The target is a DUF86 domain-containing protein from Bacteroidales.

Target sequence: MRERNRDKGRLEDIVFYSNNVKTILDGVSYEDFVNDIRIYYSVMKNIEIIGEAANMLSKDFIETHTELPWKQIIGMRHVLVHGYAQVSNVDLWDTARNDIDPLCQRVLAYLNEIDWQKWIDN

Starting nanobody binder: EVQLLESGGGEVQPGGSLRLSCAASGFTLSSYDMSWYRQAPGKQREWVSTIDRDGVTFYAESVKGRFTISRDNAKNTLYLQMSSLRAEDTAVYYCAKGPPSFSIFTGGSRSWGQGTLVTVKP

In silico complex, binder last:
């Protein structure tokens, strides 16, 4: 469902699962990541959920908040769901280490700065 | 041709300060999100800070309150003012143009320059 009244909750989900990725990877090396299936697939699943939460954002939200590359974020979910066996370990790691934190911080700013009653009423 | 040139690194004592510079050419720096990343010896690159096109700033939790990202549009230059430096801040620092890449979707990593080395003595 891609209605405006759910956008806040979807952003909250992105933050929650972004924090999971950061927690899972605290003190984790690339070698640990690729050699421990519990770490590897936990990170992958959390990133998939972030992509799904982004996929469920309203069209209006996506079109009016272009500071983030929503096509790429949503596309992560499609790659992980439909092509997970072909996912590059280096690309998954790079996303988890370099892209999740700046995504999370921007989403936190949206949550703190948007007048959510005004957003829902429009 | 787009070029980013990092400078200003050096050796400092704990608690010390440095200002890093990133001279941009081939594009107008203020038209893009600009970021700092760092890579400690033997570790993976991590996001440090972003300044967006509107001048809004974001920081990784590990550097909040100690680092300040800024830009000088007349000089087409990005800065990172670092203070209260700690041993764990020792890293090569890189600047980057544009939003996070999300390389799972794009199928490739960003191109990175040489960076500038910051060493905080133990």
């Amino acid at each position: 469902m891609r209605e405006r009244n759910r956008d806040k909750g979807r952003l909250e989900d992105i933050v929650f699962y972004s924090n999971n990725v950061k927690t899972i990877l605290d003190g984790v090396s690339y070698e640990d990541f690729v050699n421990d299936i519990r770490i590897y697939y936990s990170v992958m699943k959390n990133i998939e959920i972030i992509g799904e939460a982004a996929n469920m954002l309203s069209k209006d939200f996506i079109e009016t908040h272009t500071e983030l590359p929503w096509k790429q974020i949503i596309g992560m979910r499609h790659v992980l769901v439909h092509g997970y066996a072909q996912v590059s370990n280096v690309d998954l790691w790079d996303t988890a280490r370099n892209d999740i934190d700046p995504l999370c911080q921007r989403v936190l700013a949206y949550l703190n700065e948007i007048d959510w009653q005004k957003w829902i009423d429009n | 041709e787009v070029q980013l040139l990092e400078s200003g690194g050096g050796e400092v004592q704990p608690g010390g300060s440095l200002r890093l510079s990133c001279a941009a050419s081939g594009f107008t720096l203020s038209s893009y999100d600009m970021s700092w990343y760092r890579q400690a010896p033997g570790k993976q690159r991590e996001w440090v800070s972003t300044i967006d096109r509107d001048g809004v700033t974001f920081y990784a939790e590990s550097v909040k309150g100690r680092f300040t990202i800024s830009r000088d549009n007349a000089k087409n230059t990005l800065y990172l003012q670092m203070s209260s430096l700690r041993a764990e801040d020792t890293a090569v620092y890189y600047c980057a143009k544009g939003p996070p890449s999300f390389s799972i979707f794009t199928g490739g990593s960003r191109s990175w320059g040489q960076g500038t080395l910051v060493t905080v003595k133990p």

Every structure and change in binding described here is a prediction, not a measurement.

## Mutant 1

True or false: changing the binder's serine 103 to glycine and phenylalanine 105 to isoleucine weakens binding. False; predicted binding barely shifts, and the starting design remains the current lead. In the binder's CDR3 loop, Gly103 loses hydrogen bonds to target Asp91 and Asp94 but keeps the backbone bond to Thr95. Ile105 trades target Lys71 for hydrophobic Met76 and Val79, which may compensate.

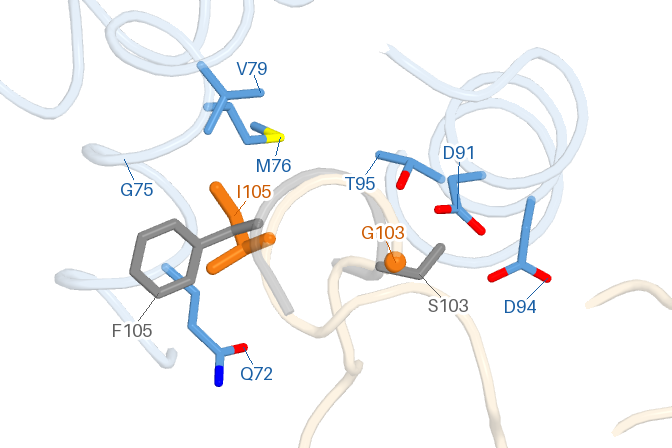
Serine 103 to glycine and phenylalanine 105 to isoleucine (old gray, new orange), near target Met76 and Asp91 (blue). Only one of the repeated predictions is pictured each time, with dashes for its possible hydrogen bonds; the discussion ignores those that don't recur across predictions.

## Mutant 2

Does changing aspartate 54 to asparagine and phenylalanine 105 to glutamine improve binding, or is it a liability? It improves predicted binding, and this becomes the current lead. Neutral Asn54 in CDR2 plausibly relieves repulsion from target Glu67, while Gln105 leaves target Lys71 but still rests against Gln72 and Gly75. Either could contribute.

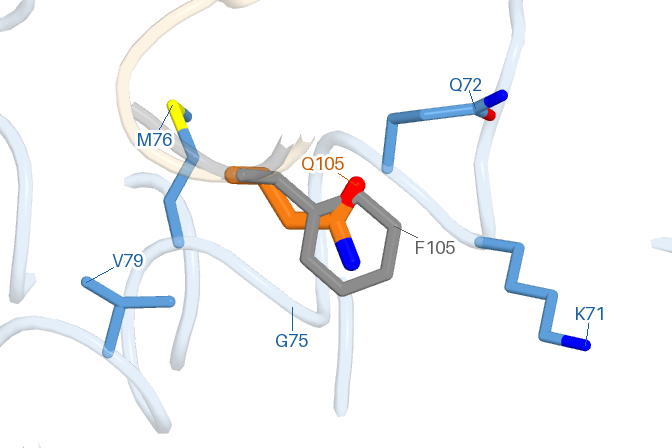
Phenylalanine 105 to glutamine, near target Lys71, Gln72 and Gly75.

## Mutant 3

Would glutamine 105 to threonine with threonine 106 to glycine compromise the binder's hold? Unlikely; the modelled hold tightens, and both mutations carry forward. Thr105 adds target Met76, Gly106 gives up only a glancing contact, and Ser103 switches a hydrogen bond from target Asp94 to Asp91. Glycine's flexibility may help the loop settle.

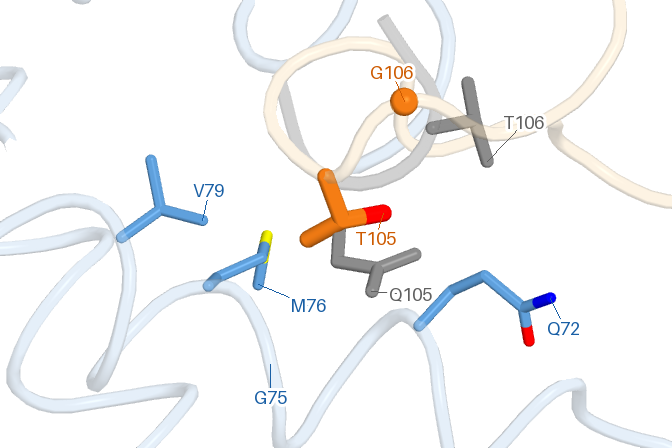
Glutamine 105 to threonine and threonine 106 to glycine, near target Gln72 and Met76.

## Mutant 4

True or false: aspartate 33 to tryptophan, phenylalanine 58 to glutamate and serine 103 to asparagine make a weaker binder. True; predicted binding is far weaker, with no reliable placement. The current lead's Phe58 covers target Gln105, Arg106 and Ala109, and its Ser103 bonds to target Asp91. Both patches may suffer.

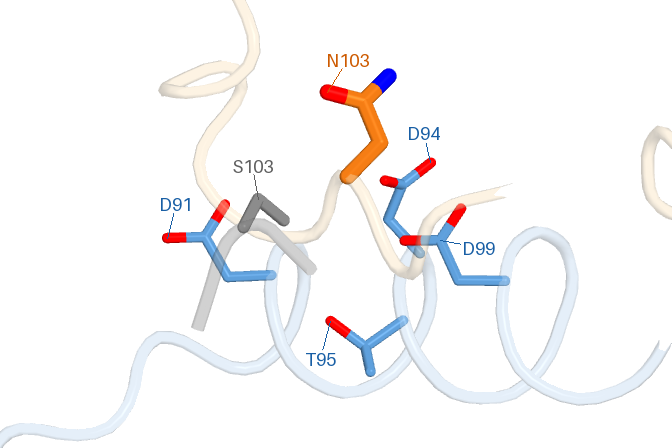
Serine 103 to asparagine, overlaid on the earlier pose near target Asp91 and Asp94.

## Mutant 5

Do proline 100 to tryptophan and phenylalanine 102 to isoleucine improve binding, or are they a liability? They are a large predicted liability. Trp100 loses proline's packing against target Asp99 and Pro102, while Ile102 no longer reaches target Pro69 and Leu103. The shorter, branched side chain probably fills this largely hydrophobic patch less well.

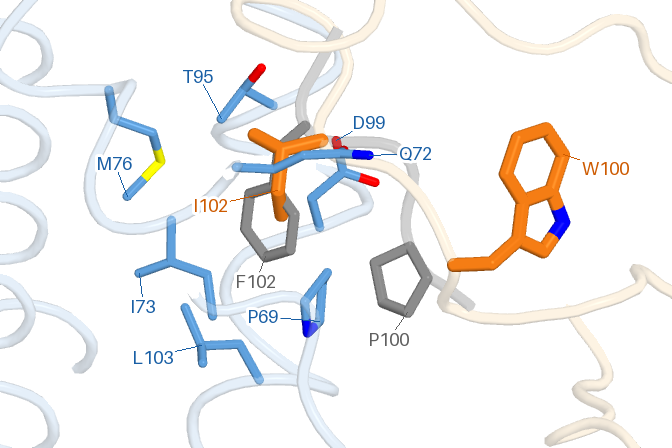
Proline 100 to tryptophan and phenylalanine 102 to isoleucine, near target Pro69 and Leu103.

## Mutant 6

Would aspartate 33 to glutamate, phenylalanine 102 to leucine and isoleucine 104 to proline compromise the hold? Yes, severely, in the prediction. Glu33 gains a salt bridge to target Arg106, and Leu102 keeps phenylalanine's partners, but Pro104 loses target Met76 and Asp91 while gaining a backbone bond to Ser88. Proline may distort the loop, or leucine may fit less snugly.

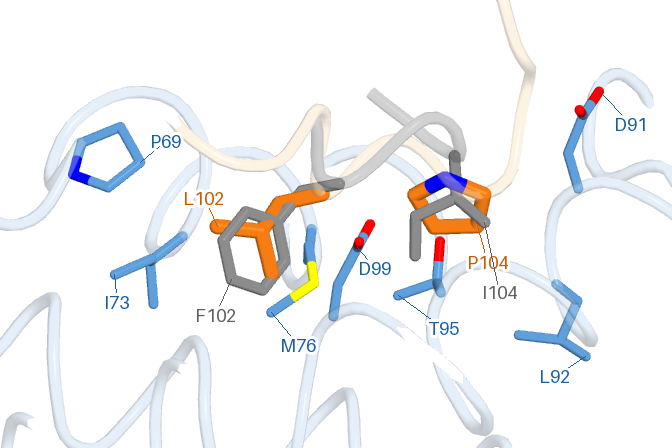
Phenylalanine 102 to leucine and isoleucine 104 to proline, near target Met76 and Leu92.

## Mutant 7

True or false: arginine 53 to threonine with phenylalanine 102 to tyrosine weakens binding. True; computed binding falls sharply, and no dependable pose emerges. Arg53 only grazes target Thr66, so suspicion falls on tyrosine's hydroxyl, which could be costly to bury near target Ile73 and Leu103.

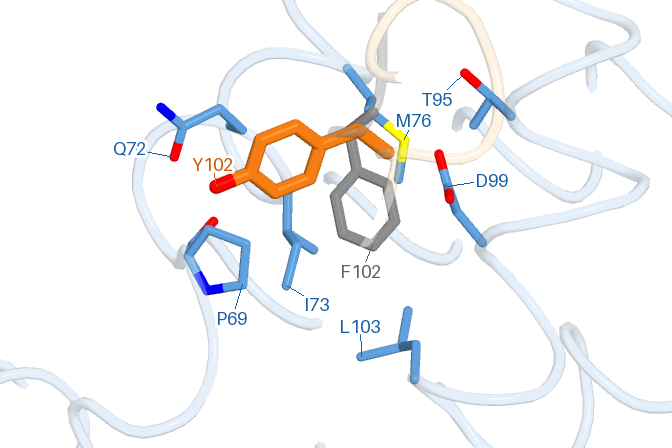
Phenylalanine 102 to tyrosine, overlaid on the earlier pose near target Ile73 and Leu103.

## Mutant 8

Do isoleucine 104 to leucine and threonine 105 to phenylalanine help, or are they a liability? They are a serious liability for predicted binding. Leu104 keeps similar hydrophobic neighbours, but Phe105 touches only target Val79, and Ser103 loses its bonds to target Asp91 and Thr95. The starting design has Phe105 alongside bonds to both, so context probably matters.

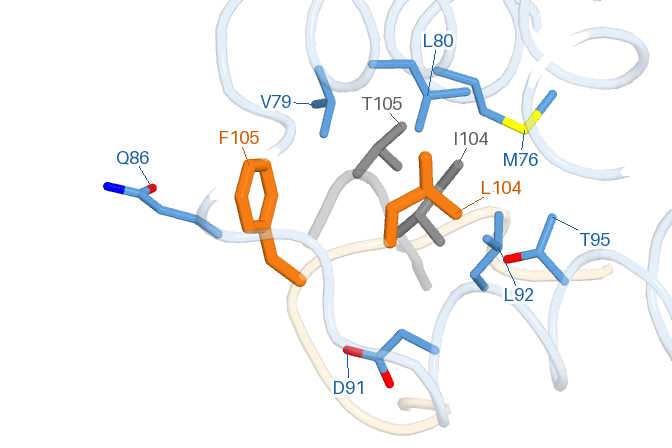
Isoleucine 104 to leucine and threonine 105 to phenylalanine, near target Val79 and Leu80.

## Mutant 9

Would proline 100 to leucine, phenylalanine 102 to methionine and isoleucine 104 to phenylalanine loosen the hold? Yes, it is expected to loosen. Leu100 and Phe104 reach more target residues, but Met102 loses target Pro69 and Leu103, and Ser103 loses its hydrogen bonds. Extra packing and new bonds from binder Ser101 apparently cannot compensate.

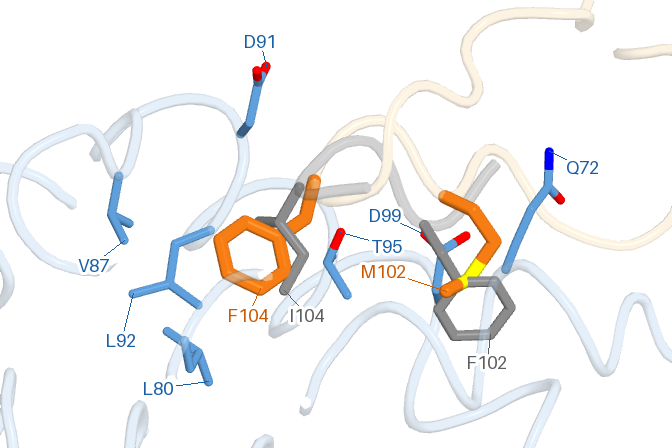
Phenylalanine 102 to methionine and isoleucine 104 to phenylalanine, near target Leu80 and Asp99.

## Mutant 10

True or false: proline 100 to asparagine, serine 103 to threonine and isoleucine 104 to methionine make a weaker binder. True, and the predicted drop is large. Thr103 trades hydrogen bonds to target Asp91 and Thr95 for one to Asp94, yet Asn100 gains a bond and Met104 reaches target Ile47. These contacts do not readily explain such a loss.

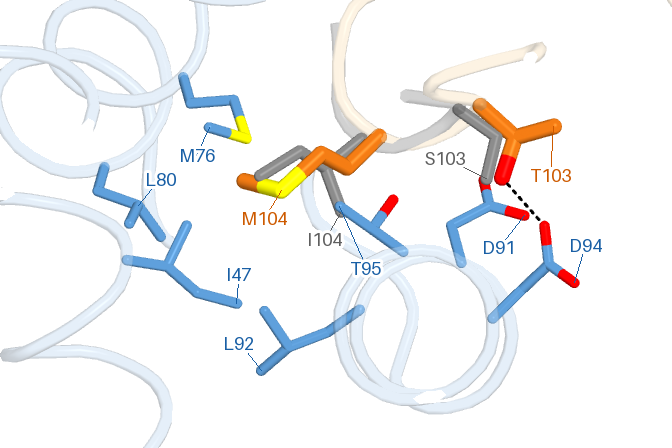
Serine 103 to threonine and isoleucine 104 to methionine, near target Ile47 and Asp91.

## Mutant 11

Do phenylalanine 102 to tryptophan and isoleucine 104 to valine improve binding, or hinder it? They greatly hinder predicted binding, leaving the pose uncertain. Tryptophan may crowd phenylalanine's site, while valine may fall short of target Met76, Leu80 and Leu92. Staying hydrophobic seems insufficient.

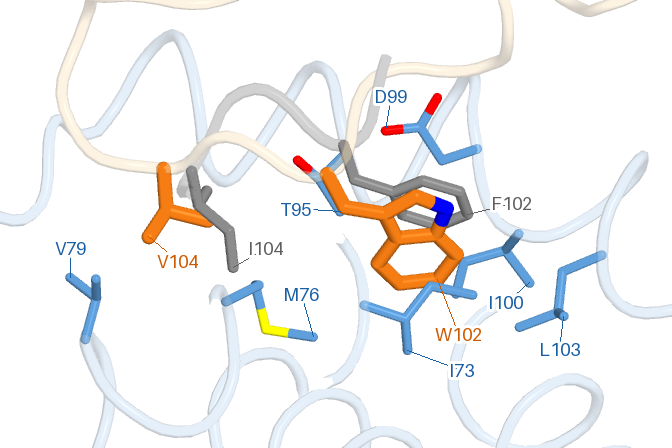
Phenylalanine 102 to tryptophan and isoleucine 104 to valine, near target Ile73 and Met76.

## Mutant 12

Would aspartate 33 to asparagine with phenylalanine 102 to serine compromise the hold? Yes; the modelled hold is far weaker, and the binder shifts. Asn33 bonds to target Asp94, but small, polar Ser102 merely brushes target Gln72, Met76 and Asp99, probably leaving the ring's space unfilled.

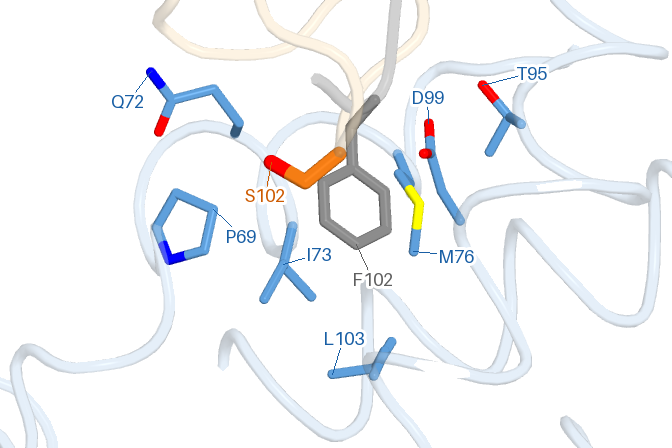
Phenylalanine 102 to serine, near target Gln72, Met76 and Asp99.

## Mutant 13

True or false: tyrosine 59 to glycine, proline 100 to alanine and isoleucine 104 to asparagine weaken binding. True; predicted binding drops steeply, without a trustworthy pose. Asparagine seems a poor match for target Leu80 and Leu92. Binder Tyr59 hardly meets the target, but it and Pro100 may support the binder's shape.

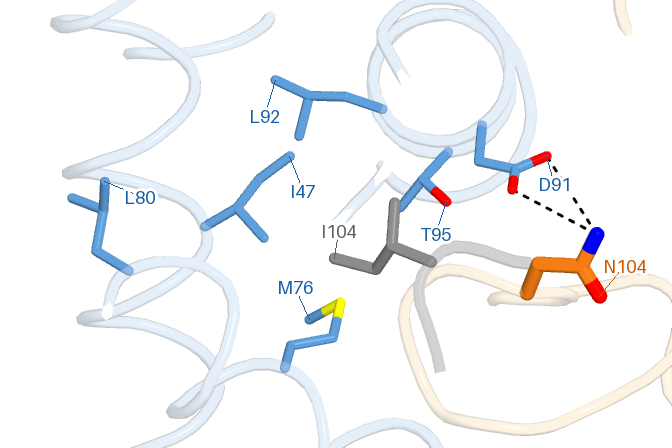
Isoleucine 104 to asparagine, near target Met76, Leu80 and Leu92.

## Mutant 14

Are phenylalanine 102 to isoleucine and serine 103 to lysine an improvement or a liability? They are a major predicted liability. Ile102 loses target Pro69, Leu103 and the backbone bond to Asp99. Lys103 lies against target Asp91 but, despite the opposite charge, forms no salt bridge and keeps none of serine's hydrogen bonds.

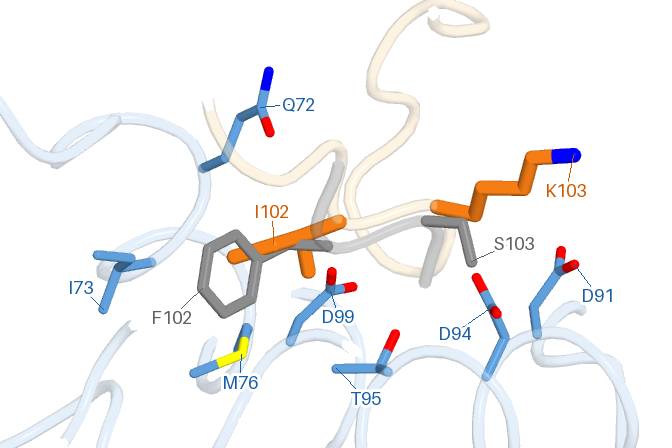
Phenylalanine 102 to isoleucine and serine 103 to lysine, near target Asp91 and Asp99.

## Mutant 15

Would proline 100 to lysine with isoleucine 104 to tyrosine loosen the hold? Yes; the computed hold is much weaker, in a different pose. Lys100 finds no lasting partner, and Tyr104 leaves target Met76 and Leu80 for Ile47, Val79 and Thr95. The bulkier pair may not fit the earlier arrangement.

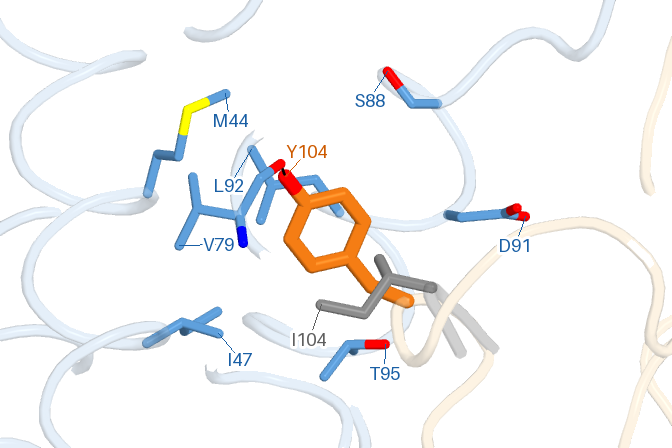
Isoleucine 104 to tyrosine, near target Ile47, Val79 and Leu92.

## Mutant 16

True or false: aspartate 52 to glutamate, phenylalanine 58 to leucine and threonine 105 to glutamine make a weaker binder. False; predicted binding strengthens, and this becomes the current lead. Glu52 keeps the salt bridge to target Arg106 and now touches Glu67, Leu58 meets only target Arg106, and binder Gln105 gives up target Met76. Binder Glu61 gains a hydrogen bond to the target's Gln105. That bond or Glu52's longer reach may help, though neither is isolated.

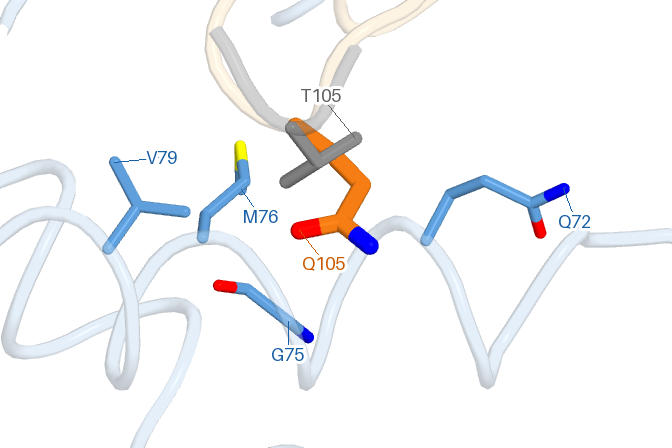
Threonine 105 to glutamine, near target Gln72, Gly75 and Met76.

## Mutant 17

Do phenylalanine 102 to asparagine and serine 103 to histidine improve binding, or are they a liability? They are a severe predicted liability, and the binder cannot be placed reliably. Asparagine probably sacrifices the ring's hydrophobic packing, while histidine may be too large for serine's place beside target Asp91 and Asp94.

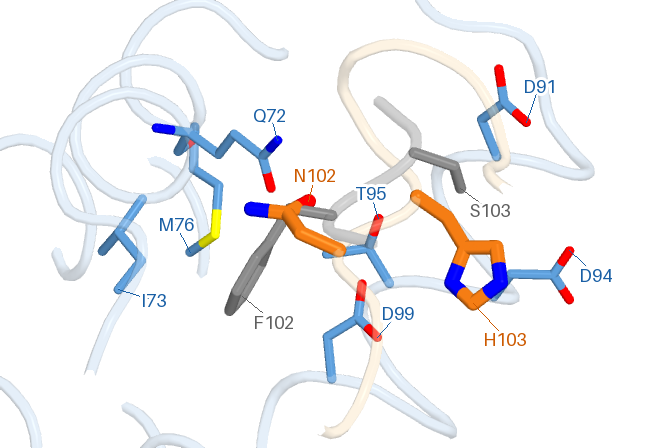
Phenylalanine 102 to asparagine and serine 103 to histidine, near target Ile73 and Asp91.

## What does this target want?

The best design is mutant 16: EVQLLESGGGEVQPGGSLRLSCAASGFTLSSYDMSWYRQAPGKQREWVSTIERNGVTLYAESVKGRFTISRDNAKNTLYLQMSSLRAEDTAVYYCAKGPPSFSIQGGGSRSWGQGTLVTVKP

It differs from the start at Glu52, Asn54, Leu58, Gln105 and Gly106. Its predicted binding is far better, with moderate confidence in the interface.

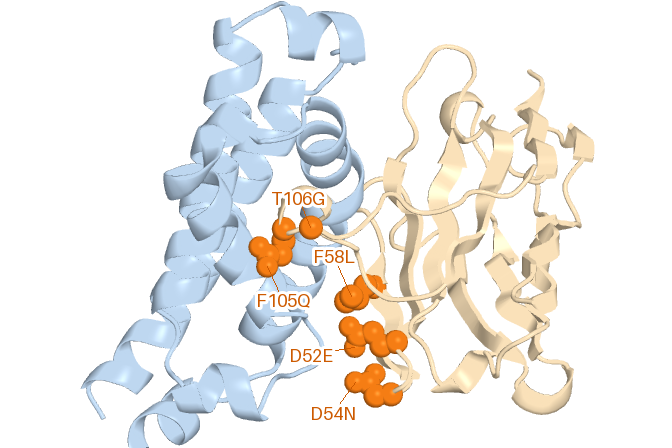
The final complex, with the target pale blue, the binder pale orange and mutated side chains as orange spheres.

The predictions favor preserving the binder's CDR3 core. Pro100 rests on target Asp99 and Pro102, aromatic Phe102 spans target Pro69, Ile73, Met76 and Leu103, and branched Ile104 meets target Met76, Leu80 and Leu92. Small Ser103 hydrogen-bonds to target Asp91, Asp94 and Thr95. Avoid replacing binder residues 100, 102 or 104, or enlarging 103: every such mutant fares worse, although none tests a mutation alone.

Around that core, the predictions favor an acidic binder residue 52 facing target Arg106 and a neutral 54 near target Glu67. They accommodate leucine at binder position 58, glutamine or threonine at 105 and glycine at 106. Framework residues Tyr37, Gln44, Trp47, Glu61 and Lys64 complete the interface, but their alternatives remain untested.